Mutating a minibinder against a Psychrobacter TonB C-terminal domain-containing protein

The target is a TonB C-terminal domain-containing protein from Psychrobacter.

Target sequence: MTKKLLPLALLFAFMTGCQSLPQREPVIVPPKVMRSVDFTIPSRVSRRVSRGESLDLVLKLYVNKNGTVDKVSIQKSSGNRHLDRNAIIQARKMIFHAATKDSKFIESTVMLPIVYKMLRDDMPH

Starting binder: GEIEAFIAFVIYIRGSDDDDEGPRVEVQLYPNLSPKNYESVLEFARRKADELYREKLEELENQ

Predicted starting complex, target first:
């Protein structure tokens, strides 16, 4: 009488865990603004901008592990060098809570779009 | 490596003819934005600036 031998090898189908272990990204907490600045617009620039008109630029801030700004570069100019320079000067005064990687402070960069929208309420009509 | 994070600021400049000299500035912070590309962040900032501008206009008119 032939005994039915089930091939138990099929029970070895334990996988080595999830075979597609995700390439786990470390836990990144981006920097957060701790102290903002006013980003004032120079009067020689504001006098040339109509109500409701906007100017914009994009800065790139290099934020160190202590949350201060080491360097600022222009990613997109506003088209006005006085506005750009003033924005850079102000952005260097910002203070951040530095980024963390797995709870350790790290250097990071911040892309900072700035939009100046002219709101004037001194024109009655 | 370096880590990039996008933070959008929206700056309003308000003129006052009362006691203050020069424009006033309002700053809005939009932290934790996706770092895909800066053009989409800038477009978002422009839309928010327009929204806030309209809100401020309505506030001034409803005084």
């Amino acid at each position: 009488m032939t005994k039915k031998l089930l091939p138990l090898a099929l029970l070895f189908a334990f996988m080595t865990g999830c075979q597609s272990l995700p390439q786990r990204e470390p836990v990144i907490v981006p920097p957060k603004v701790m102290r903002s600045v006013d980003f004032t617009i120079p009067s020689r620039v504001s006098r040339r901008v109509s109500r409701g008109e906007s100017l914009d630029l994009v800065l790139k801030l290099y934020v160190n592990k202590n949350g201060t700004v080491d360097k600022v570069s222009i990613q997109k100019s506003s088209g006005n060098r006085h506005l750009d320079r003033n924005a850079i000067i102000q952005a260097r005064k910002m203070i951040f809570h530095a980024a963390t990687k797995d709870s350790k402070f790290i250097e990071s960069t911040v892309m900072l779009p700035i939009v100046y929208k002219m709101l004037r309420d001194d024109m009655p009509h | 490596g370096e880590i990039e994070a996008f933070i959008a600021f929206v700056i309003y400049i308000r003129g006052s003819d009362d006691d203050d000299e020069g424009p006033r500035v309002e700053v809005q912070l939009y932290p934790n934005l996706s770092p895909k590309n800066y053009e989409s962040v800038l477009e978002f900032a422009r839309r928010k600036a327009d929204e806030l501008y309209r809100e401020k206009l309505e506030e001034l008119e409803n005084q």

All structures here are generated by a model, and each effect on binding is predicted from them rather than measured.

Mutant 1. I11Q, in the binder's first strand, is computed to be neutral, so the starting design remains the incumbent. Like isoleucine, glutamine lies against target F39 and Y116 and keeps the backbone hydrogen bonds to V115 and K117. Its methylenes may be enough to cover the two aromatic rings.

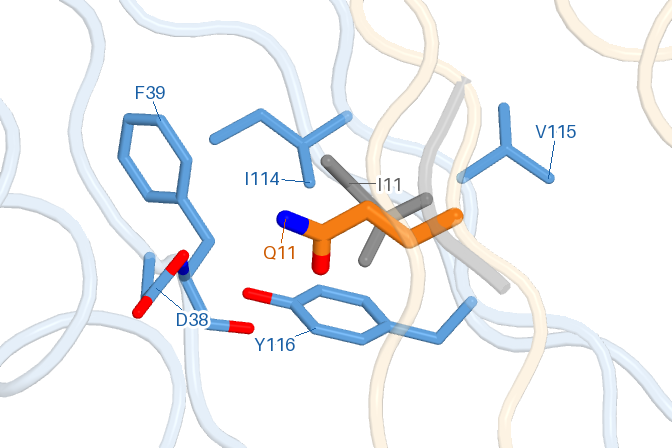
I11Q beside target F39, V115 and Y116, with the old side chain in gray, the new one in orange and target residues in blue. Dashes in these pictures mark polar contacts in a single prediction; only those that persist from model to model count as bonds in the text.

Mutant 2. A49Q, in the binder's helix, is less likely to bind, by the model, and is dropped. The alanine rests on target V115, whereas the glutamine mutant cannot be placed reliably. There is probably little room here for more than a methyl group.

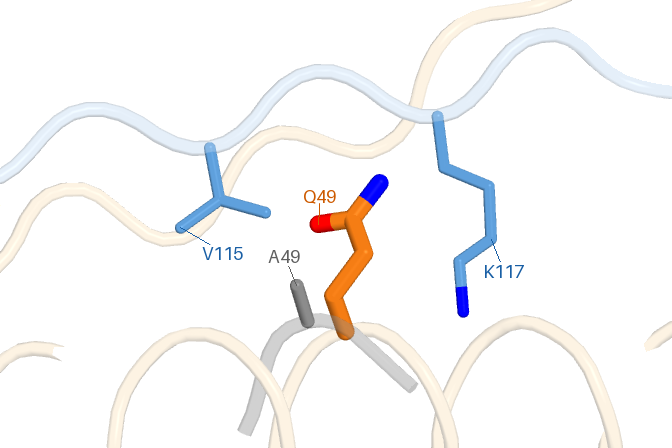
A49Q with target V115 and K117.

Mutant 3. I7P leaves predicted binding about the same and is not kept. The first-strand isoleucine touches target V110 and L112 and hydrogen-bonds to the M111 backbone; proline, lacking an amide hydrogen, only grazes M111. The binder shifts, losing backbone bonds at its I3 and A5 but gaining one from its V10 to target V115, which may compensate.

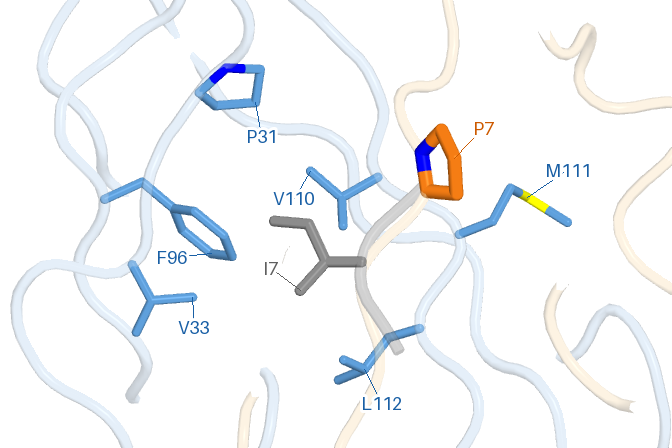
I7P near target V110, M111 and L112.

Mutant 4. Y38W is computed to be favorable and becomes the incumbent. On the helix, tyrosine meets target V58 and Q75; tryptophan keeps both and also reaches K76 and M111. The broader ring plausibly buries more surface, outweighing a lost backbone bond between binder G15 and target L119.

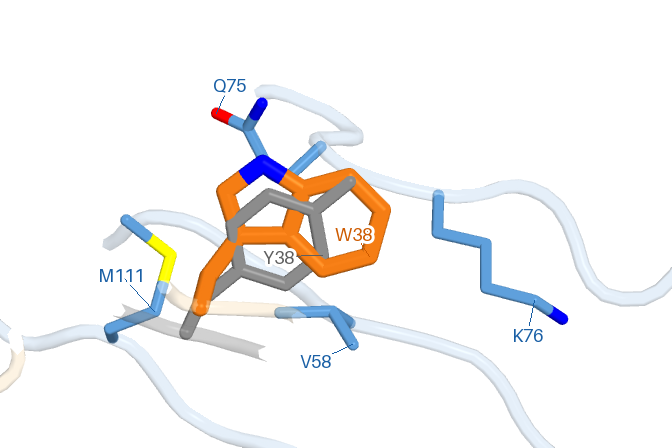
Y38W with target V58, Q75, K76 and M111.

Mutant 5. With I7W, the model finds binding about as likely as before, and the incumbent stands. There, binder I7 only brushes target L112 and P113. Tryptophan lies against target K32 and V33 and makes a backbone bond to M111, so the contacts do not explain why nothing is gained.

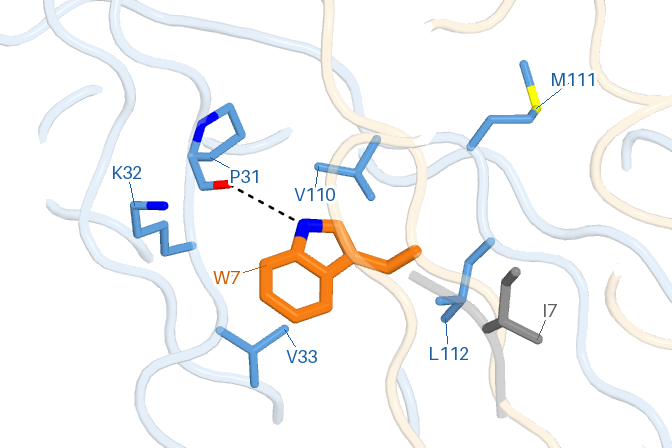
I7W near target K32, V33 and M111, with the old binder overlaid on the new pose.

Mutant 6. V10P is computed to be unfavorable and is discarded. Either residue makes only glancing contact with target V115, but the binder shifts. The cost may lie in the backbone of the first strand, since proline restricts its geometry and removes a hydrogen-bond donor.

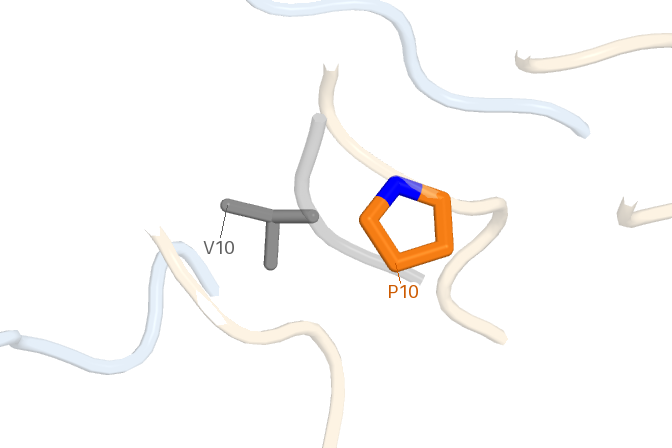
V10P, with the old binder overlaid on the new pose and no target residue near enough to draw.

Mutant 7. E2L, V25H and W38H together make binding far less likely, by the model, and none is kept. Binder E2, in a loop, and V25, in the second strand, scarcely reach the target, while W38 covers target V58, Q75, K76 and M111. The mutant has no dependable pose. Trading the indole for a smaller, more polar ring is the natural suspect, but that mutation is not isolated.

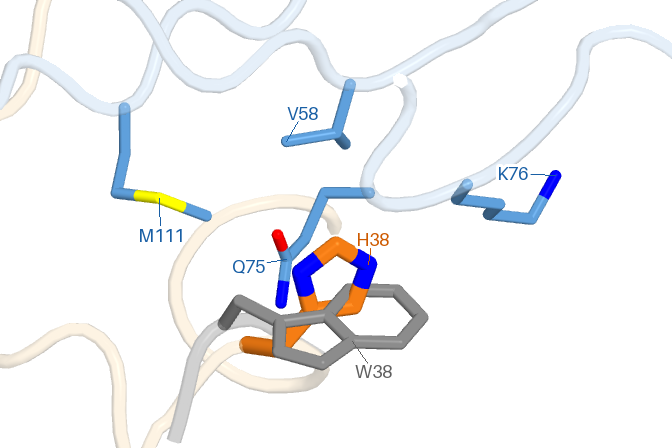
W38H with target V58, Q75, K76 and M111.

Mutant 8. R46L comes out neutral in the calculation, so arginine stays. This helix residue forms a salt bridge with target D56 but also sits near the positive K76. Leucine gives up both attraction and repulsion and settles against target D56 and V115, apparently an even trade.

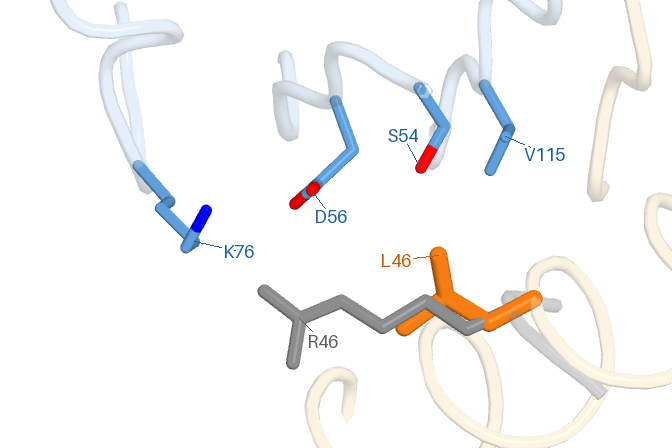
R46L with target D56, K76 and V115.

Mutant 9. L29A makes binding neither more nor less likely, by the model, and is not adopted. In this pose neither side chain makes lasting contact with the target from the second strand, so there is presumably little to lose.

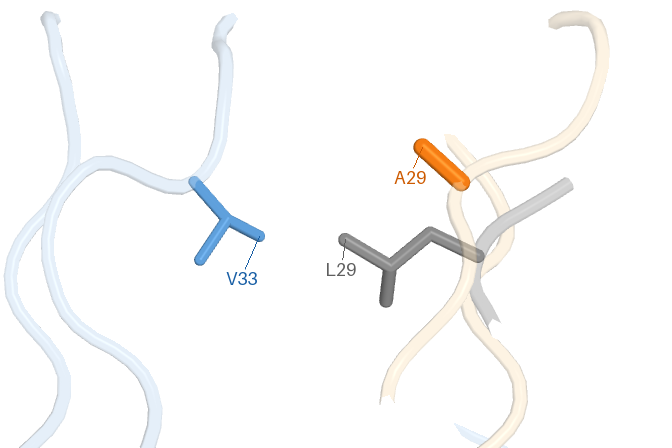
L29A with target V33.

Mutant 10. The combination of F9W, L42V and Y53L is computed to be strongly unfavorable and is dropped. In the incumbent, binder F9 skims target V115, binder L42 meets target D56, V58 and K76, and binder Y53 covers target G52, K117 and L119. The mutant's placement is uncertain. Shrinking two helix side chains while enlarging one on the strand could spoil the fit, but the blame cannot be divided.

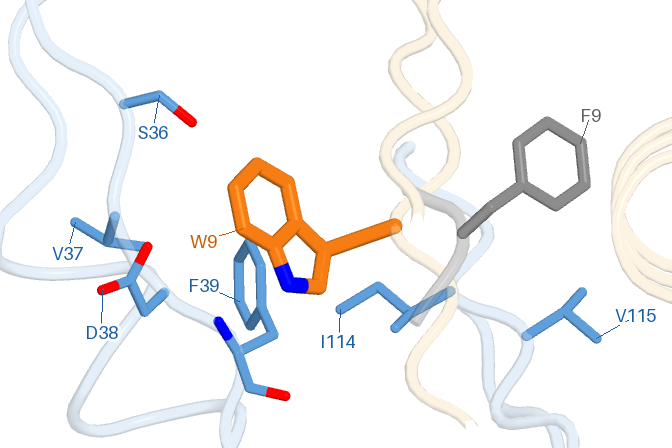
F9W near target F39, I114 and V115, with the mutant overlaid on the earlier pose.

Mutant 11. R46N is less likely to bind, by the model, and the incumbent holds. The charge that pairs with target D56 is removed, and no reliable pose emerges. Since leucine is tolerated here, charge alone is an unlikely explanation; short, polar asparagine probably supplies neither the salt bridge nor the packing that can replace it.

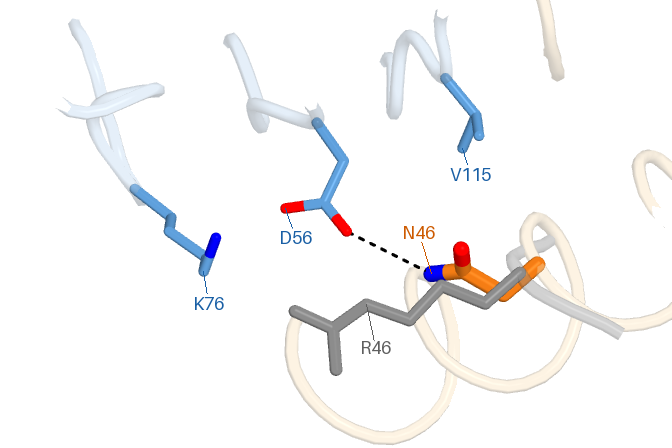
R46N with target D56, K76 and V115.

Mutant 12. R14L is computed to be favorable and joins Y38W in the incumbent. The loop arginine forms a salt bridge with target D121. Leucine instead nestles among target I41, Y116 and M118, with backbone bonds to K117 and L119. These are the contacts binder I13 makes in the starting design, and binder E4 now pairs with target T109, so the strand appears to slide by one residue. The hydrophobic patch probably suits leucine better than arginine.

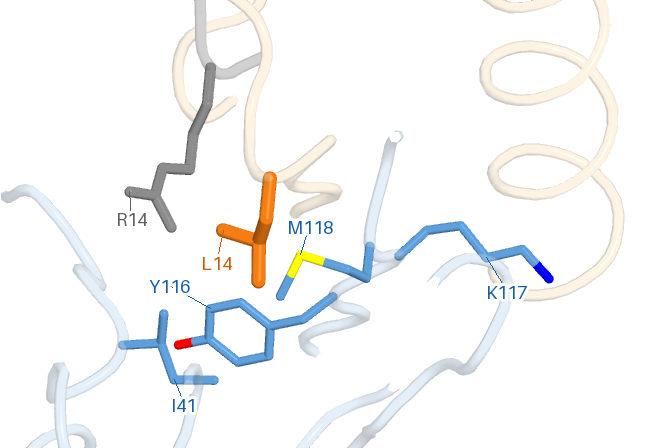
R14L with target I41, Y116, K117 and M118, the old binder overlaid on the new pose.

Mutant 13. E2D has no appreciable computed effect and is left behind. It shortens an acidic side chain near the binder's N terminus, and neither version engages the target consistently.

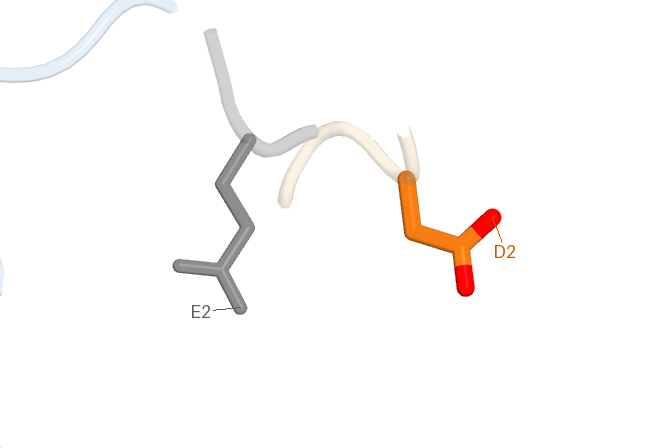
E2D, with the old binder overlaid on the new pose and no target residue within drawing range.

Mutant 14. With Y12I, V41A and L57Y, the design is far more likely to bind, by the model, and all three pass into the incumbent. Binder Y12 lies on target F39 and Y116 and hydrogen-bonds to the backbones of F39, V115 and K117; isoleucine instead touches L119. Binder I3 again pairs with target T109, suggesting a return to the starting register. On the helix, A41 sits against target P113, which valine only grazes, and Y57 keeps leucine's contact with target L119 while adding packing and a hydrogen bond to R51. Any of these may contribute, as none is tested alone.

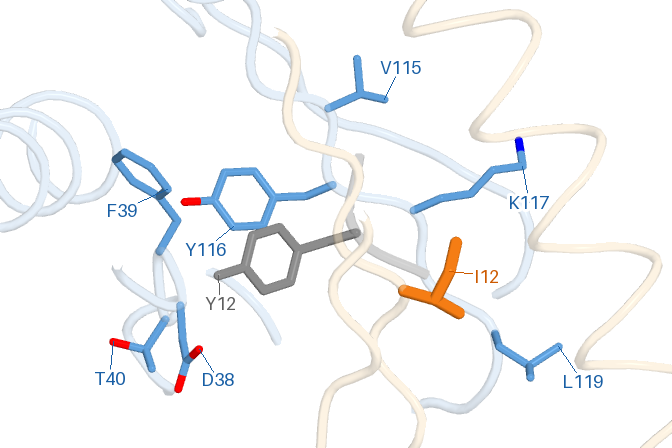
Y12I near target F39, Y116, K117 and L119.

Mutant 15. V10W, I12Q and Y53V are together computed to be very unfavorable, and are rejected. Binder V10 hardly meets target V115, whereas tryptophan lies on F39 and I114. Binder Q12 exchanges target L119 for T40, I41 and Y116, and both new strand residues make backbone bonds to the target. However, the strand apparently slips again, detaching binder I3, and V53 loses tyrosine's contacts with target G52 and M118. These losses may outweigh the gains.

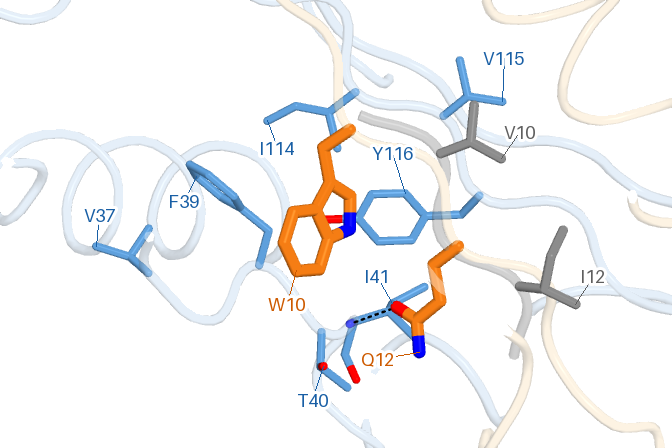
V10W and I12Q with target F39, T40, I41, I114 and Y116.

Mutant 16. The model treats Y53F as neutral, and tyrosine is retained. Phenylalanine preserves the contacts with target G52, K117, M118 and L119 and adds R51. The ring, rather than its hydroxyl, seems to do the work.

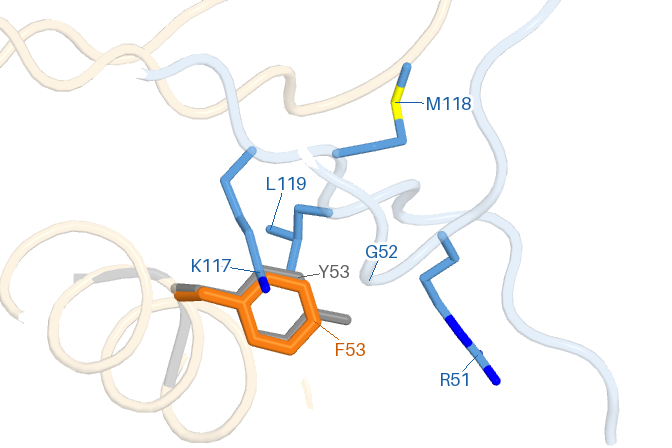
Y53F with target R51, G52, K117, M118 and L119.

Mutant 17. A41Y makes binding much less likely, by the model, so alanine stays. Both residues touch target P113, but with tyrosine, binder A45 loses that proline and binder E4 loses target M111. The bulky ring probably props the helix away from the surface.

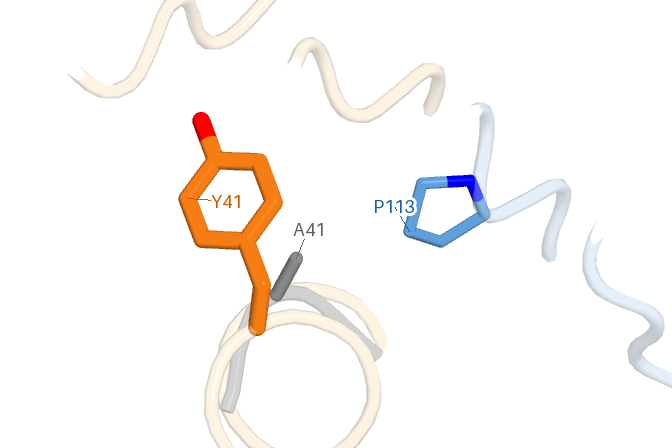
A41Y with target P113.

Mutant 18. L29A, now on the current incumbent, is again computed to be neutral and is not kept. This time the leucine does touch target V33, a contact that both it and binder I7 lose in the mutant. Either that packing matters little, or a new contact between binder I12 and target K117 offsets it.

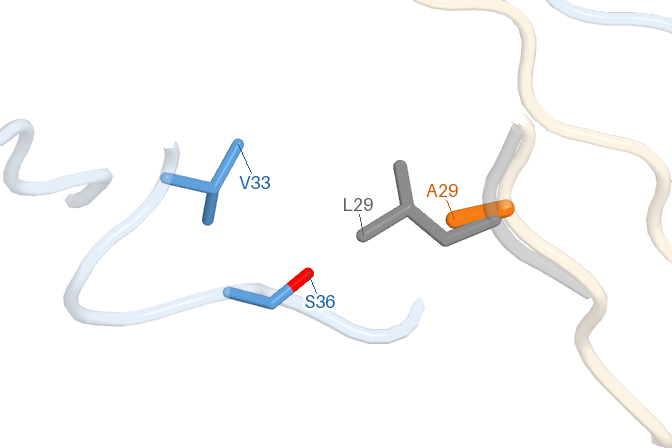
L29A with target V33 and S36.

Mutant 19. A5W, A8S and F9M, all in the first strand, are computed to be unfavorable as a set and are dropped. Tryptophan adds target I28 and P30 to alanine's contact with P31, while binder residue 8 stays marginal. Methionine keeps phenylalanine's contacts with target F39, L112 and I114 but loses M94. Backbone pairing at binder positions 5 and 9 survives, so side-chain fit is the likelier problem, though no single mutation can be blamed.

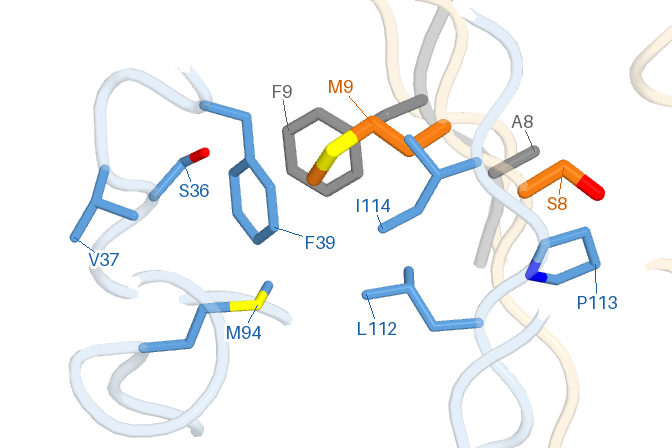
F9M and A8S near target F39, M94, L112, P113 and I114.

The best design overall is mutant 14, which carries Y12I, R14L, Y38W, V41A and L57Y. By the model it is far more likely to bind than the starting design, and its interface is predicted with confidence.

Final binder: GEIEAFIAFVIIILGSDDDDEGPRVEVQLYPNLSPKNWESALEFARRKADELYREKYEELENQ

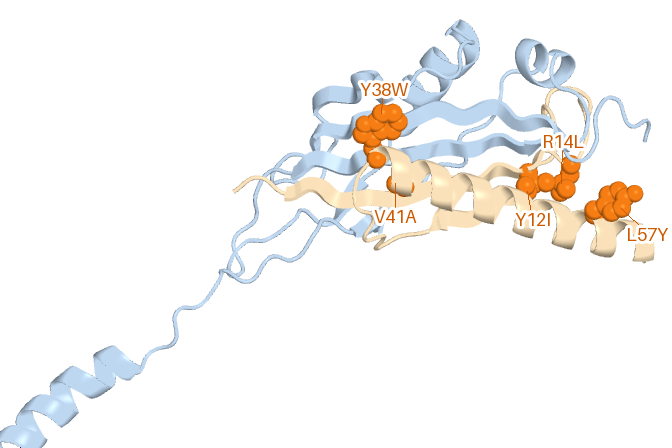
The whole final complex, with the target in pale blue, the binder in pale orange and side chains that differ from the start as orange spheres.

The predictions favor a binder that lays a strand along target residues 109 to 119 and packs a helix alongside. Binder I3, A5, I7, F9, I11 and I13 provide the backbone pairing and present hydrophobic side chains, with F9 against target F39, M94, L112 and I114. Positions 7 and 11 tolerate the substitutions tried. In the following loop, leucine is preferred to arginine at 14, and D17 forms a salt bridge with target R47.

On the helix, the model favors a broad aromatic at 38, over target V58 and M111, and small residues at 41 and 49, facing target P113 and V115. Binder position 46 accepts arginine or leucine, and 53 accepts tyrosine or phenylalanine. Binder L42 against target V58 and binder Y57 against target R51 belong to the favored arrangement, though their separate contributions are unknown. The predictions argue against bulk at binder position 41, glutamine at 49, asparagine at 46 and proline at 10, and, less directly, against shrinking the aromatics at 38 and 53.